Scientist: The target is a DUF4105 domain-containing protein from an unclassified Flavobacterium, possibly just one domain: MKFENVQLDFYSNFLGESEIRLYCNEKDTEFKLNIFEKGPNSHEIIQLRQGENQIYHFSLWDGYFNQINHFLAERVSFIQLPKFIRDYQIGEGWDWNLFYEKITIAELDWVLNQMEYLVKNIDKYKMNFWNFDCVENLYLFLKIVKENNLQLHISKE

The starting design is a 64-residue minibinder: SLRRAIRLQGIQLAQLAGYIERLARDIEDDGGRSPEVVDLYDRAATSYARWFRDFVRLVRRAAQ

Backbone model:
């Protein structure tokens, strides 16, 4: 499988807390999450299993994503940041559990370039991250998404 | 756990406050001439007020 050498789960030790999922799928398949109203201001996502509907995902604790997003947000001015990174950093993306957002090819390319720099400079940055294995495996996941020209979506669940 | 969620949200709010400060410096440096930077500052500040209020509610709930 495309992801056989990539660890995809960095959330299982944090059940009950906010989860970030990066979903990927072939361009000729449909991406859809099942989002149900539980009440007037309450929604639930019925989470997909790996490979369900030909959709795979990388899963991480919101705390790990926060550290990665913080690194990325320091690389350039806020105007130059990809929208999903900027929105997370200014608190607007913290409501994604009602919605999900598509990550564009240009956004993926920018993130890959920054994460490549981060991974290649582990000695400089390792102390800034609670789990650098998560950083490395997210980088590997995103590389495979790019190399296979897959669609990519982000959700906070 | 509620305790870990409170800790993480506190960290997130501290980082957001830092980004507000950074945007404020950008505004000062160019005399407020970038509408995009001013808009981001306003949105970040609005977001901080909302999520700080939610954070206070979480802390109060944990104290019960």

Where do they meet?

Colleague: The binder's first helix runs from target Phe14, Glu17 and Trp61 past His70 to Phe78. Its second lies along target Ile79, Ile90 and the acidic Asp87, Glu92 and Asp95. Every structure and binding outcome here is a computer prediction, not a measurement.

Each round alters the parent, the best design so far. Changes are always in the binder, and the partners they touch belong to the target.

Scientist: Round one is Arg4Ala/Arg43Ser. Arg4 rests on Phe14 and Trp61 and pairs with Glu17; Arg43 pairs with Asp87 and Glu92. What happens?

Colleague: Computed binding goes down sharply. Ala4 has no steady partner, and Ser43 only hydrogen-bonds to Glu92. Losing salt bridges and packing on both helices probably adds up.

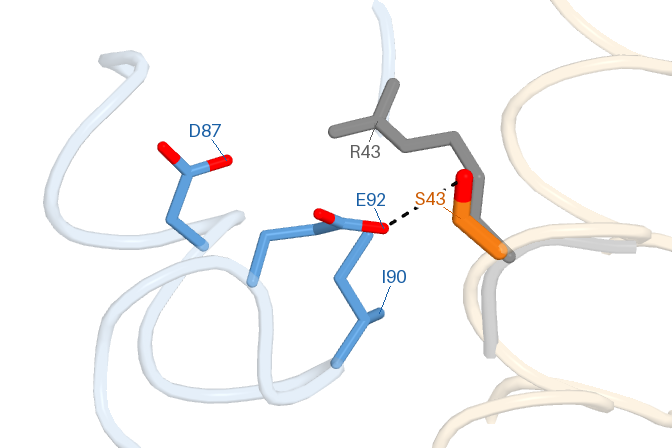
Arg43Ser beside target Asp87, Ile90 and Glu92, with the old side chain gray, the new one orange and the target blue. Each close-up shows one of several predicted models, with close polar atoms joined by dashes; a bond that most other predictions lack is treated as absent in the text.

Scientist: Next is Gln12Ser/Leu23Gln/Ala44Asp. Gln12 hydrogen-bonds to Asp62 and Tyr88, Leu23 touches Phe78, and Ala44 faces Ile90.

Colleague: This is expected to be a much weaker binder, with no reliable placement on the target. Polar groups may suit those greasy contacts poorly, but the changes can't be separated.

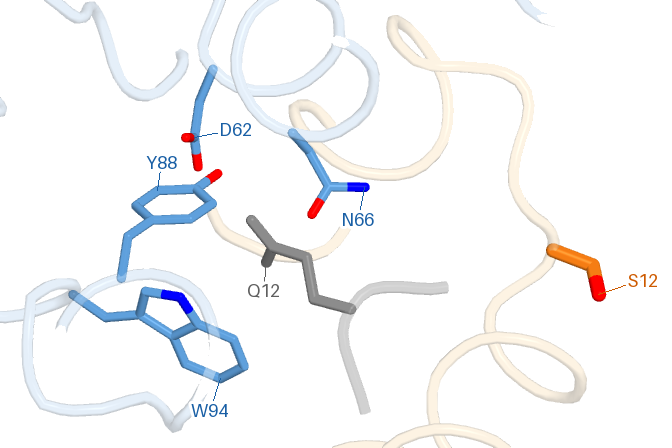
Gln12Ser, overlaid on the parent's pose, near target Asp62, Tyr88 and Trp94.

Scientist: What about Ser34Glu/Arg43Asn/Arg50Asn? Ser34 is a loop residue without steady contacts, Arg43 has its acidic partners, and Arg50 pairs with Asp95.

Colleague: Computed binding goes down. Asn43 hydrogen-bonds to Glu92, while Glu34 and Asn50 hold nothing. The binder's greater negative charge plausibly suits this acidic patch less well.

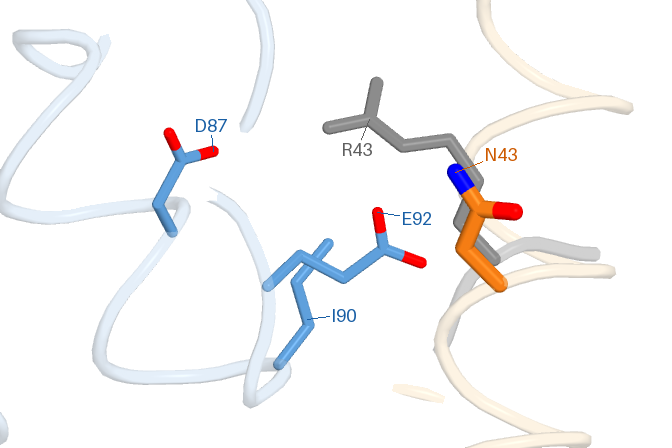
Arg43Asn with target Asp87, Ile90 and Glu92.

Scientist: And Ser1Glu/Leu8Tyr? Ser1, at the tip, grazes Glu17; Leu8 nestles against Trp61, Asp62 and Gly63.

Colleague: A weaker binder is expected. Tyr8 adds hydrogen bonds to Asp62 and Tyr88, but Glu1 has no partner and the Arg50 bridge to Asp95 disappears. The larger ring may shift the fit.

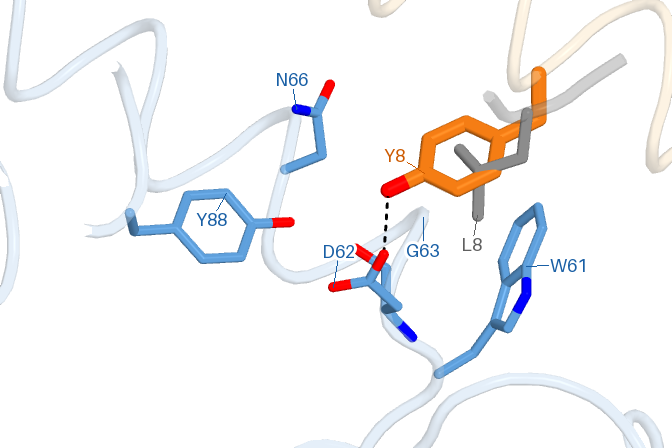
Leu8Tyr among target Trp61, Asp62, Gly63, Asn66 and Tyr88.

Scientist: Then Ala5Val/Tyr19His. Ala5 brushes Glu17, while Tyr19 lies against Ala73 and Phe78 and hydrogen-bonds to His70 and Gln89.

Colleague: Computed binding holds about level, so the parent stays. Val5 leans on Glu17, and His19 retains Phe78 and Gln89. Another polar ring seems able to do much of tyrosine's job.

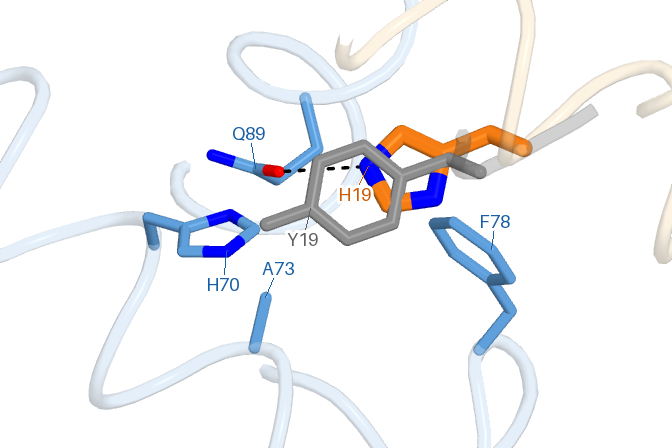
Tyr19His with target His70, Ala73, Phe78 and Gln89.

Scientist: How does Arg4His/Glu36Arg fare? Arg4 pairs with Glu17, and Glu36 touches Ile79 from the second helix.

Colleague: It is expected to be a weaker binder. His4 trades the salt bridge for a hydrogen bond and leaves Trp61. Arg36 keeps Ile79 but sits near Arg86, which may repel it.

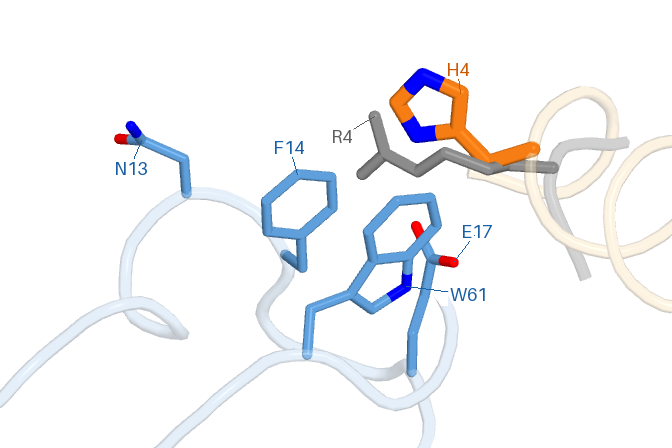
Arg4His beside target Phe14, Glu17 and Trp61.

Scientist: Round seven is Ile11Leu/Ala44Glu. Ile11 rests on Trp130, and Ala44 on Ile90.

Colleague: Computed binding drops steeply, and the model finds no convincing arrangement. The leucine swap is chemically mild, so I suspect the larger, charged residue facing Ile90.

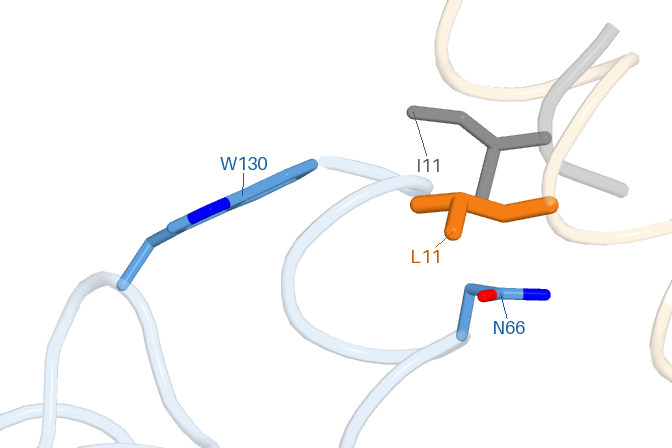
Ile11Leu near target Asn66 and Trp130.

Scientist: What of Gln12Tyr/Leu16Glu, midway along the first helix? Gln12 reaches Asp62, Tyr88 and Trp94; Leu16 touches Ile90.

Colleague: Expect a far weaker binder. Tyr12 keeps a bond to Asp62 but loses Tyr88 and Trp94. Glu16 still meets Ile90, where shielding its charge from water is probably costly.

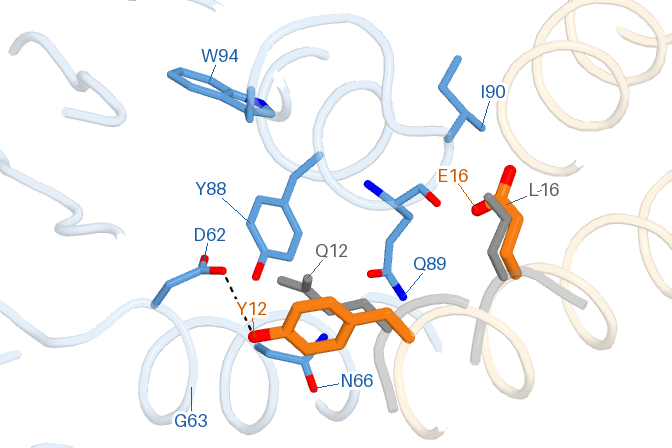
Gln12Tyr/Leu16Glu with target Asp62, Asn66, Tyr88, Ile90 and Trp94.

Scientist: Now Tyr19Ile/Leu40Tyr/Arg50Lys. Tyr19 bonds to His70 and Gln89, Leu40 lies against Phe78 and Arg86, and Arg50 pairs with Asp95.

Colleague: Computed binding goes down a long way, leaving no trustworthy pose. Isoleucine cannot make those side-chain hydrogen bonds, and Tyr40 may crowd its site.

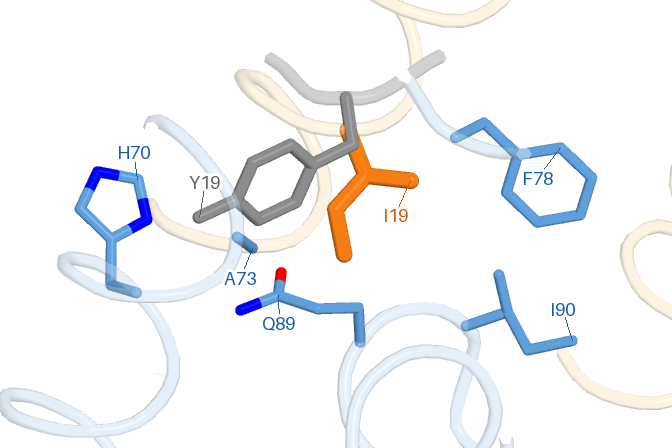
Tyr19Ile beside target His70, Phe78 and Gln89.

Scientist: And Arg22Ser/Ala44Glu/Ser47Asn? Arg22 bonds to the backbone of Ala73 and Val76. Ala44 touches Ile90, and Ser47 bonds to its backbone.

Colleague: The expectation is a much weaker binder whose placement is uncertain. Every variant with an acid at 44 behaves this way, which suggests a small, nonpolar site, though other changes always accompany it.

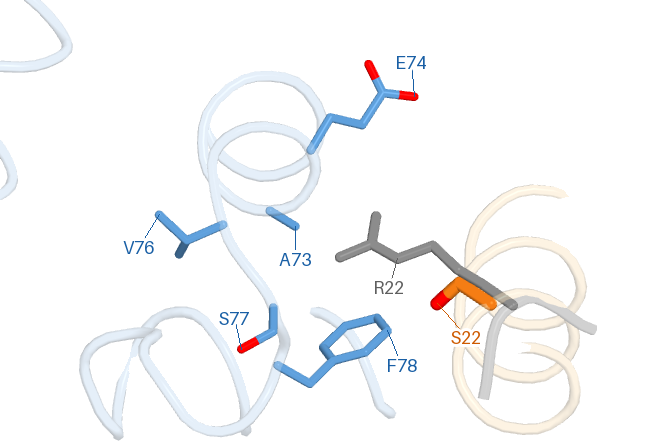
Arg22Ser, superimposed on the parent's pose, near target Ala73, Val76 and Phe78.

Scientist: Next comes Gln9Arg/Trp51Arg. Gln9 has no steady partner; Trp51 lies against Trp94 and Asp95 and bonds to the Gly91 backbone.

Colleague: Computed binding goes up, and this becomes the parent. Arg51 preserves the Gly91 and Trp94 contacts and adds a salt bridge to Asp95. Arg9 holds nothing yet, though its charge may also suit the acidic surroundings.

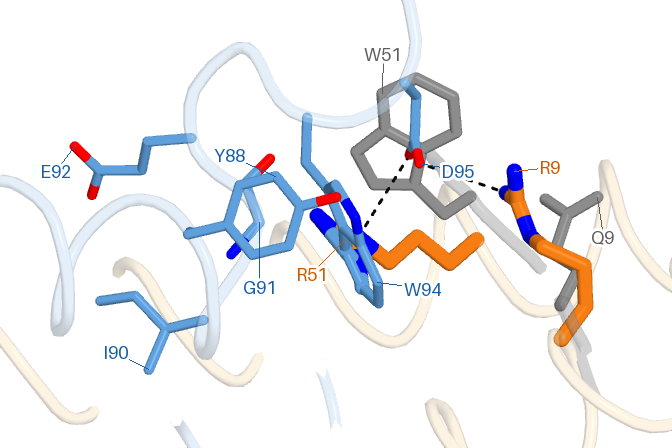
Trp51Arg/Gln9Arg with target Gly91, Trp94 and Asp95.

Scientist: On that parent, what does Arg4Tyr/Arg9His/Val37Trp do? Arg4 pairs with Glu17, Arg9 is free, and Val37 touches Ile79.

Colleague: It is expected to be a considerably weaker binder. Tyr4 keeps Phe14 and Trp61 without the salt bridge, His9 stays free, and Trp37 still meets Ile79. Reduced positive charge or tryptophan's bulk could be responsible.

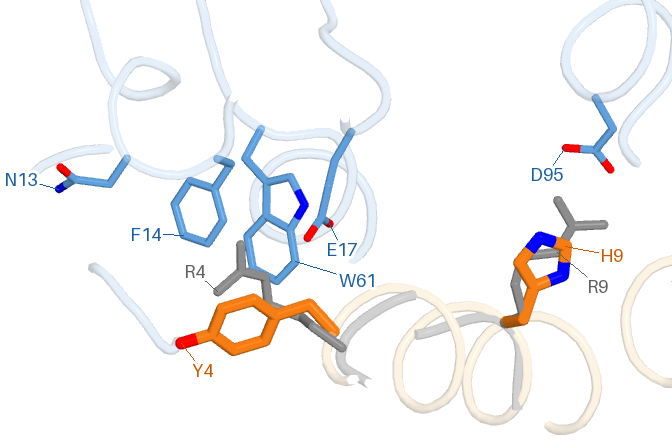
Arg4Tyr/Arg9His with target Phe14, Glu17, Trp61 and Asp95.

Scientist: Consider Leu8Phe/Gln15Arg. Leu8 sits on Trp61 and Gly63; Gln15 bonds to Asn66 and touches His70.

Colleague: Computed binding falls markedly. Phe8 adds Asp62 and Asn66, and Arg15 keeps glutamine's partners, so these contacts don't explain it. As with tyrosine, a ring at 8 may fit poorly.

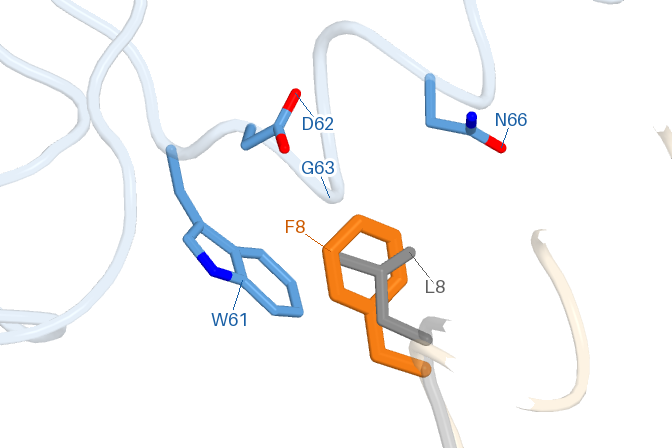
Leu8Phe among target Trp61, Asp62, Gly63 and Asn66.

Scientist: What about Arg4Met/Arg43Leu/Arg50Leu? Here Arg4 pairs with Glu17 and Arg43 with Glu92, while Arg50 only skims Gly91 and Asp95.

Colleague: A far weaker binder is expected, with no dependable pose. Stripping so much positive charge opposite the target's acids is a likely cause.

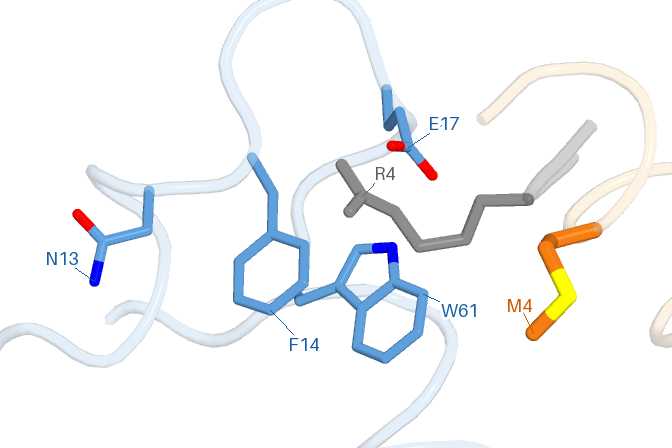
Arg4Met, laid over the parent's pose, near target Phe14, Glu17 and Trp61.

Scientist: Then Arg22Lys/Arg43Tyr. Arg22 holds the Ala73 and Val76 backbone and pairs with Glu74. Arg43 pairs with Glu92, close to Arg86.

Colleague: Computed binding is essentially unchanged, and the parent stays. Lys22 makes only glancing contact, while Tyr43 settles on Ile90 and Gly91. That packing, with less repulsion from Arg86, may offset the lost bridges.

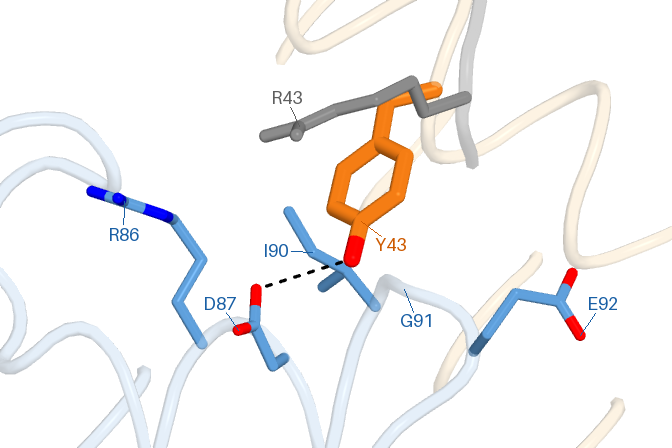
Arg43Tyr with target Arg86, Ile90, Gly91 and Glu92.

Scientist: And Ile11Glu/Ser34Asn? Ile11 rests on Trp130; Ser34 has no steady partner.

Colleague: This is expected to be a stronger binder, and both changes carry forward. Glu11 still lies against Trp130, and Asn34 just grazes Ile79. The contacts offer no clear reason for the gain.

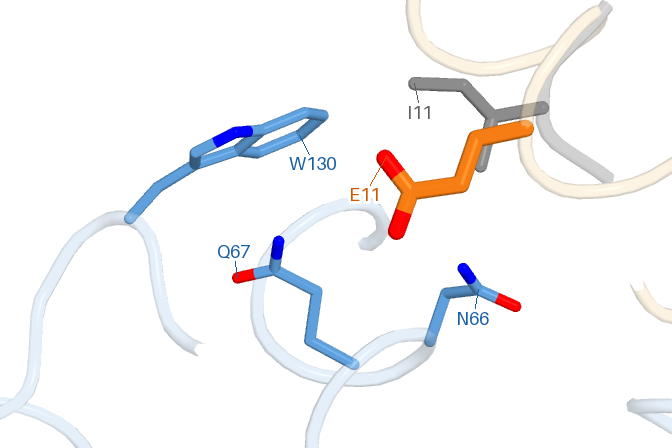
Ile11Glu near target Asn66, Gln67 and Trp130.

Scientist: Now Arg4Gly/Arg22Asn. Arg4 has Phe14, Glu17 and Trp61; Arg22 bonds to the Ala73 and Val76 backbone.

Colleague: Computed binding stays about the same, so the parent is kept. Neither new residue makes steady contact. These arginines appear dispensable in this parent, which cautions against blaming earlier losses on position 4 alone.

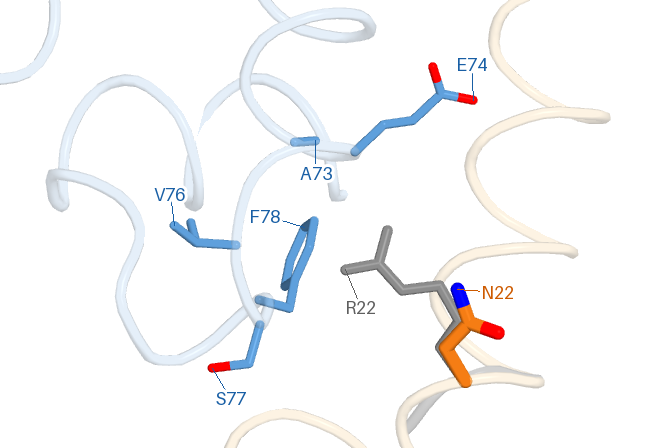
Arg22Asn beside target Ala73, Val76 and Phe78.

Scientist: What does Ala5Gln/Leu13Val/Leu40Ile give? Ala5 is free, Leu13 brushes Trp94, and Leu40 touches Ile79 and Arg86.

Colleague: Computed binding goes up, making this the parent. Gln5 hydrogen-bonds to Glu17, Val13 rests on Trp94, and Ile40 adds Phe78. Glu11 also gains a bond to Gln67. Small improvements in fit probably share the credit.

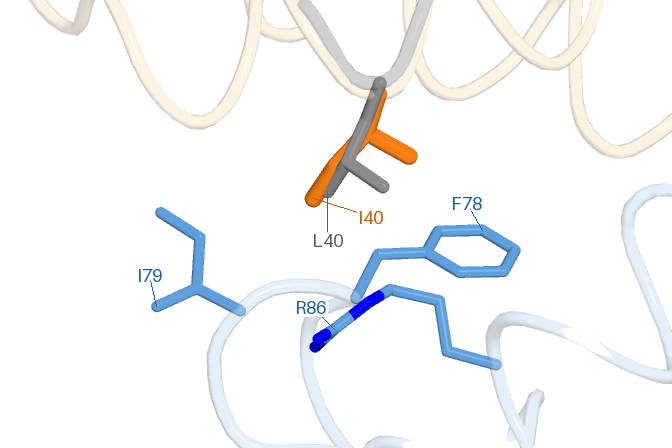
Leu40Ile against target Phe78, Ile79 and Arg86.

Scientist: And Arg43Asn/Arg51Gln? Arg43 pairs with Asp87 and Glu92; Arg51 holds Gly91, Trp94 and Asp95.

Colleague: It is expected to be a much weaker binder. Asn43 merely touches Glu92, and Gln51 hardly reaches the target. These shorter, neutral side chains apparently replace neither the salt bridges nor the packing.

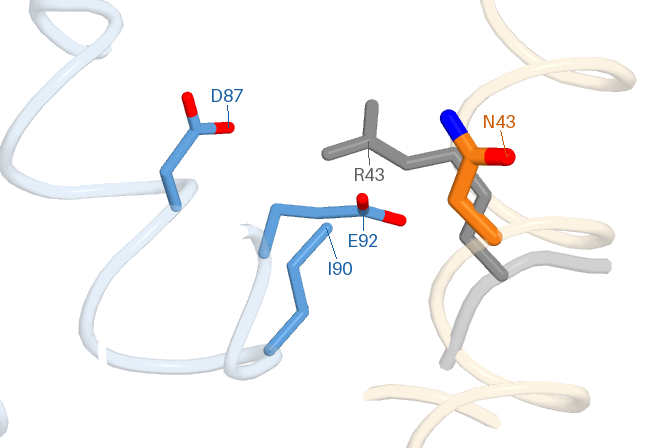
Arg43Asn near target Asp87, Ile90 and Glu92.

Scientist: Which design comes out best?

Colleague: The one from round eighteen, carrying Ala5Gln/Gln9Arg/Ile11Glu/Leu13Val/Ser34Asn/Leu40Ile/Trp51Arg. It is expected to be a far stronger binder than the start, with a confidently modelled interface in which Arg9 now reaches Asp62 and Trp94. Its sequence is: SLRRQIRLRGEQVAQLAGYIERLARDIEDDGGRNPEVVDIYDRAATSYARRFRDFVRLVRRAAQ

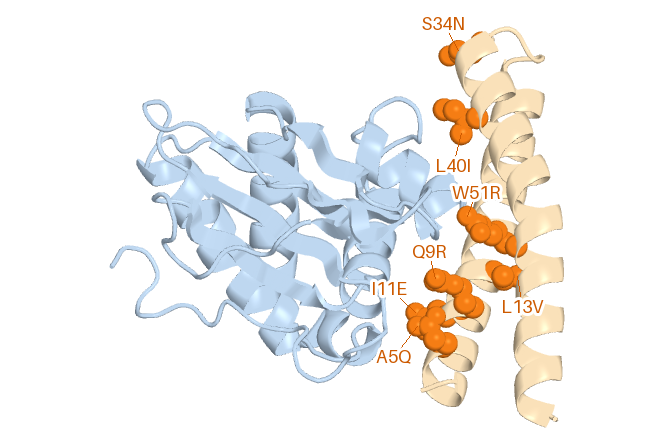
The whole final complex, with the target pale blue, the binder pale orange and side chains that differ from the start as orange spheres.

Scientist: So what does this target want from a binder?

Colleague: The predictions favor a compact nonpolar core: binder Leu16 and Ala44 on target Ile90, Val13 on Trp94, Leu8 on Trp61, and Leu23, Val37 and Ile40 along Phe78 and Ile79. They favor a polar ring at 19 facing Gln89, and glutamines at 5, 12 and 15 beside Glu17 and Asn66.

Positive charge suits the target's acids, notably Arg51 at Asp95 and Arg43 at Asp87 and Glu92, though tyrosine can stand in at 43. Positions 4 and 22 look more forgiving.

The predictions disfavor acids at 16 or 44, bulky rings at 8, 37 or 40, short polar residues at 43, and stripping arginines from the acidic patch. Since changes always come in groups, each single-position preference remains an inference.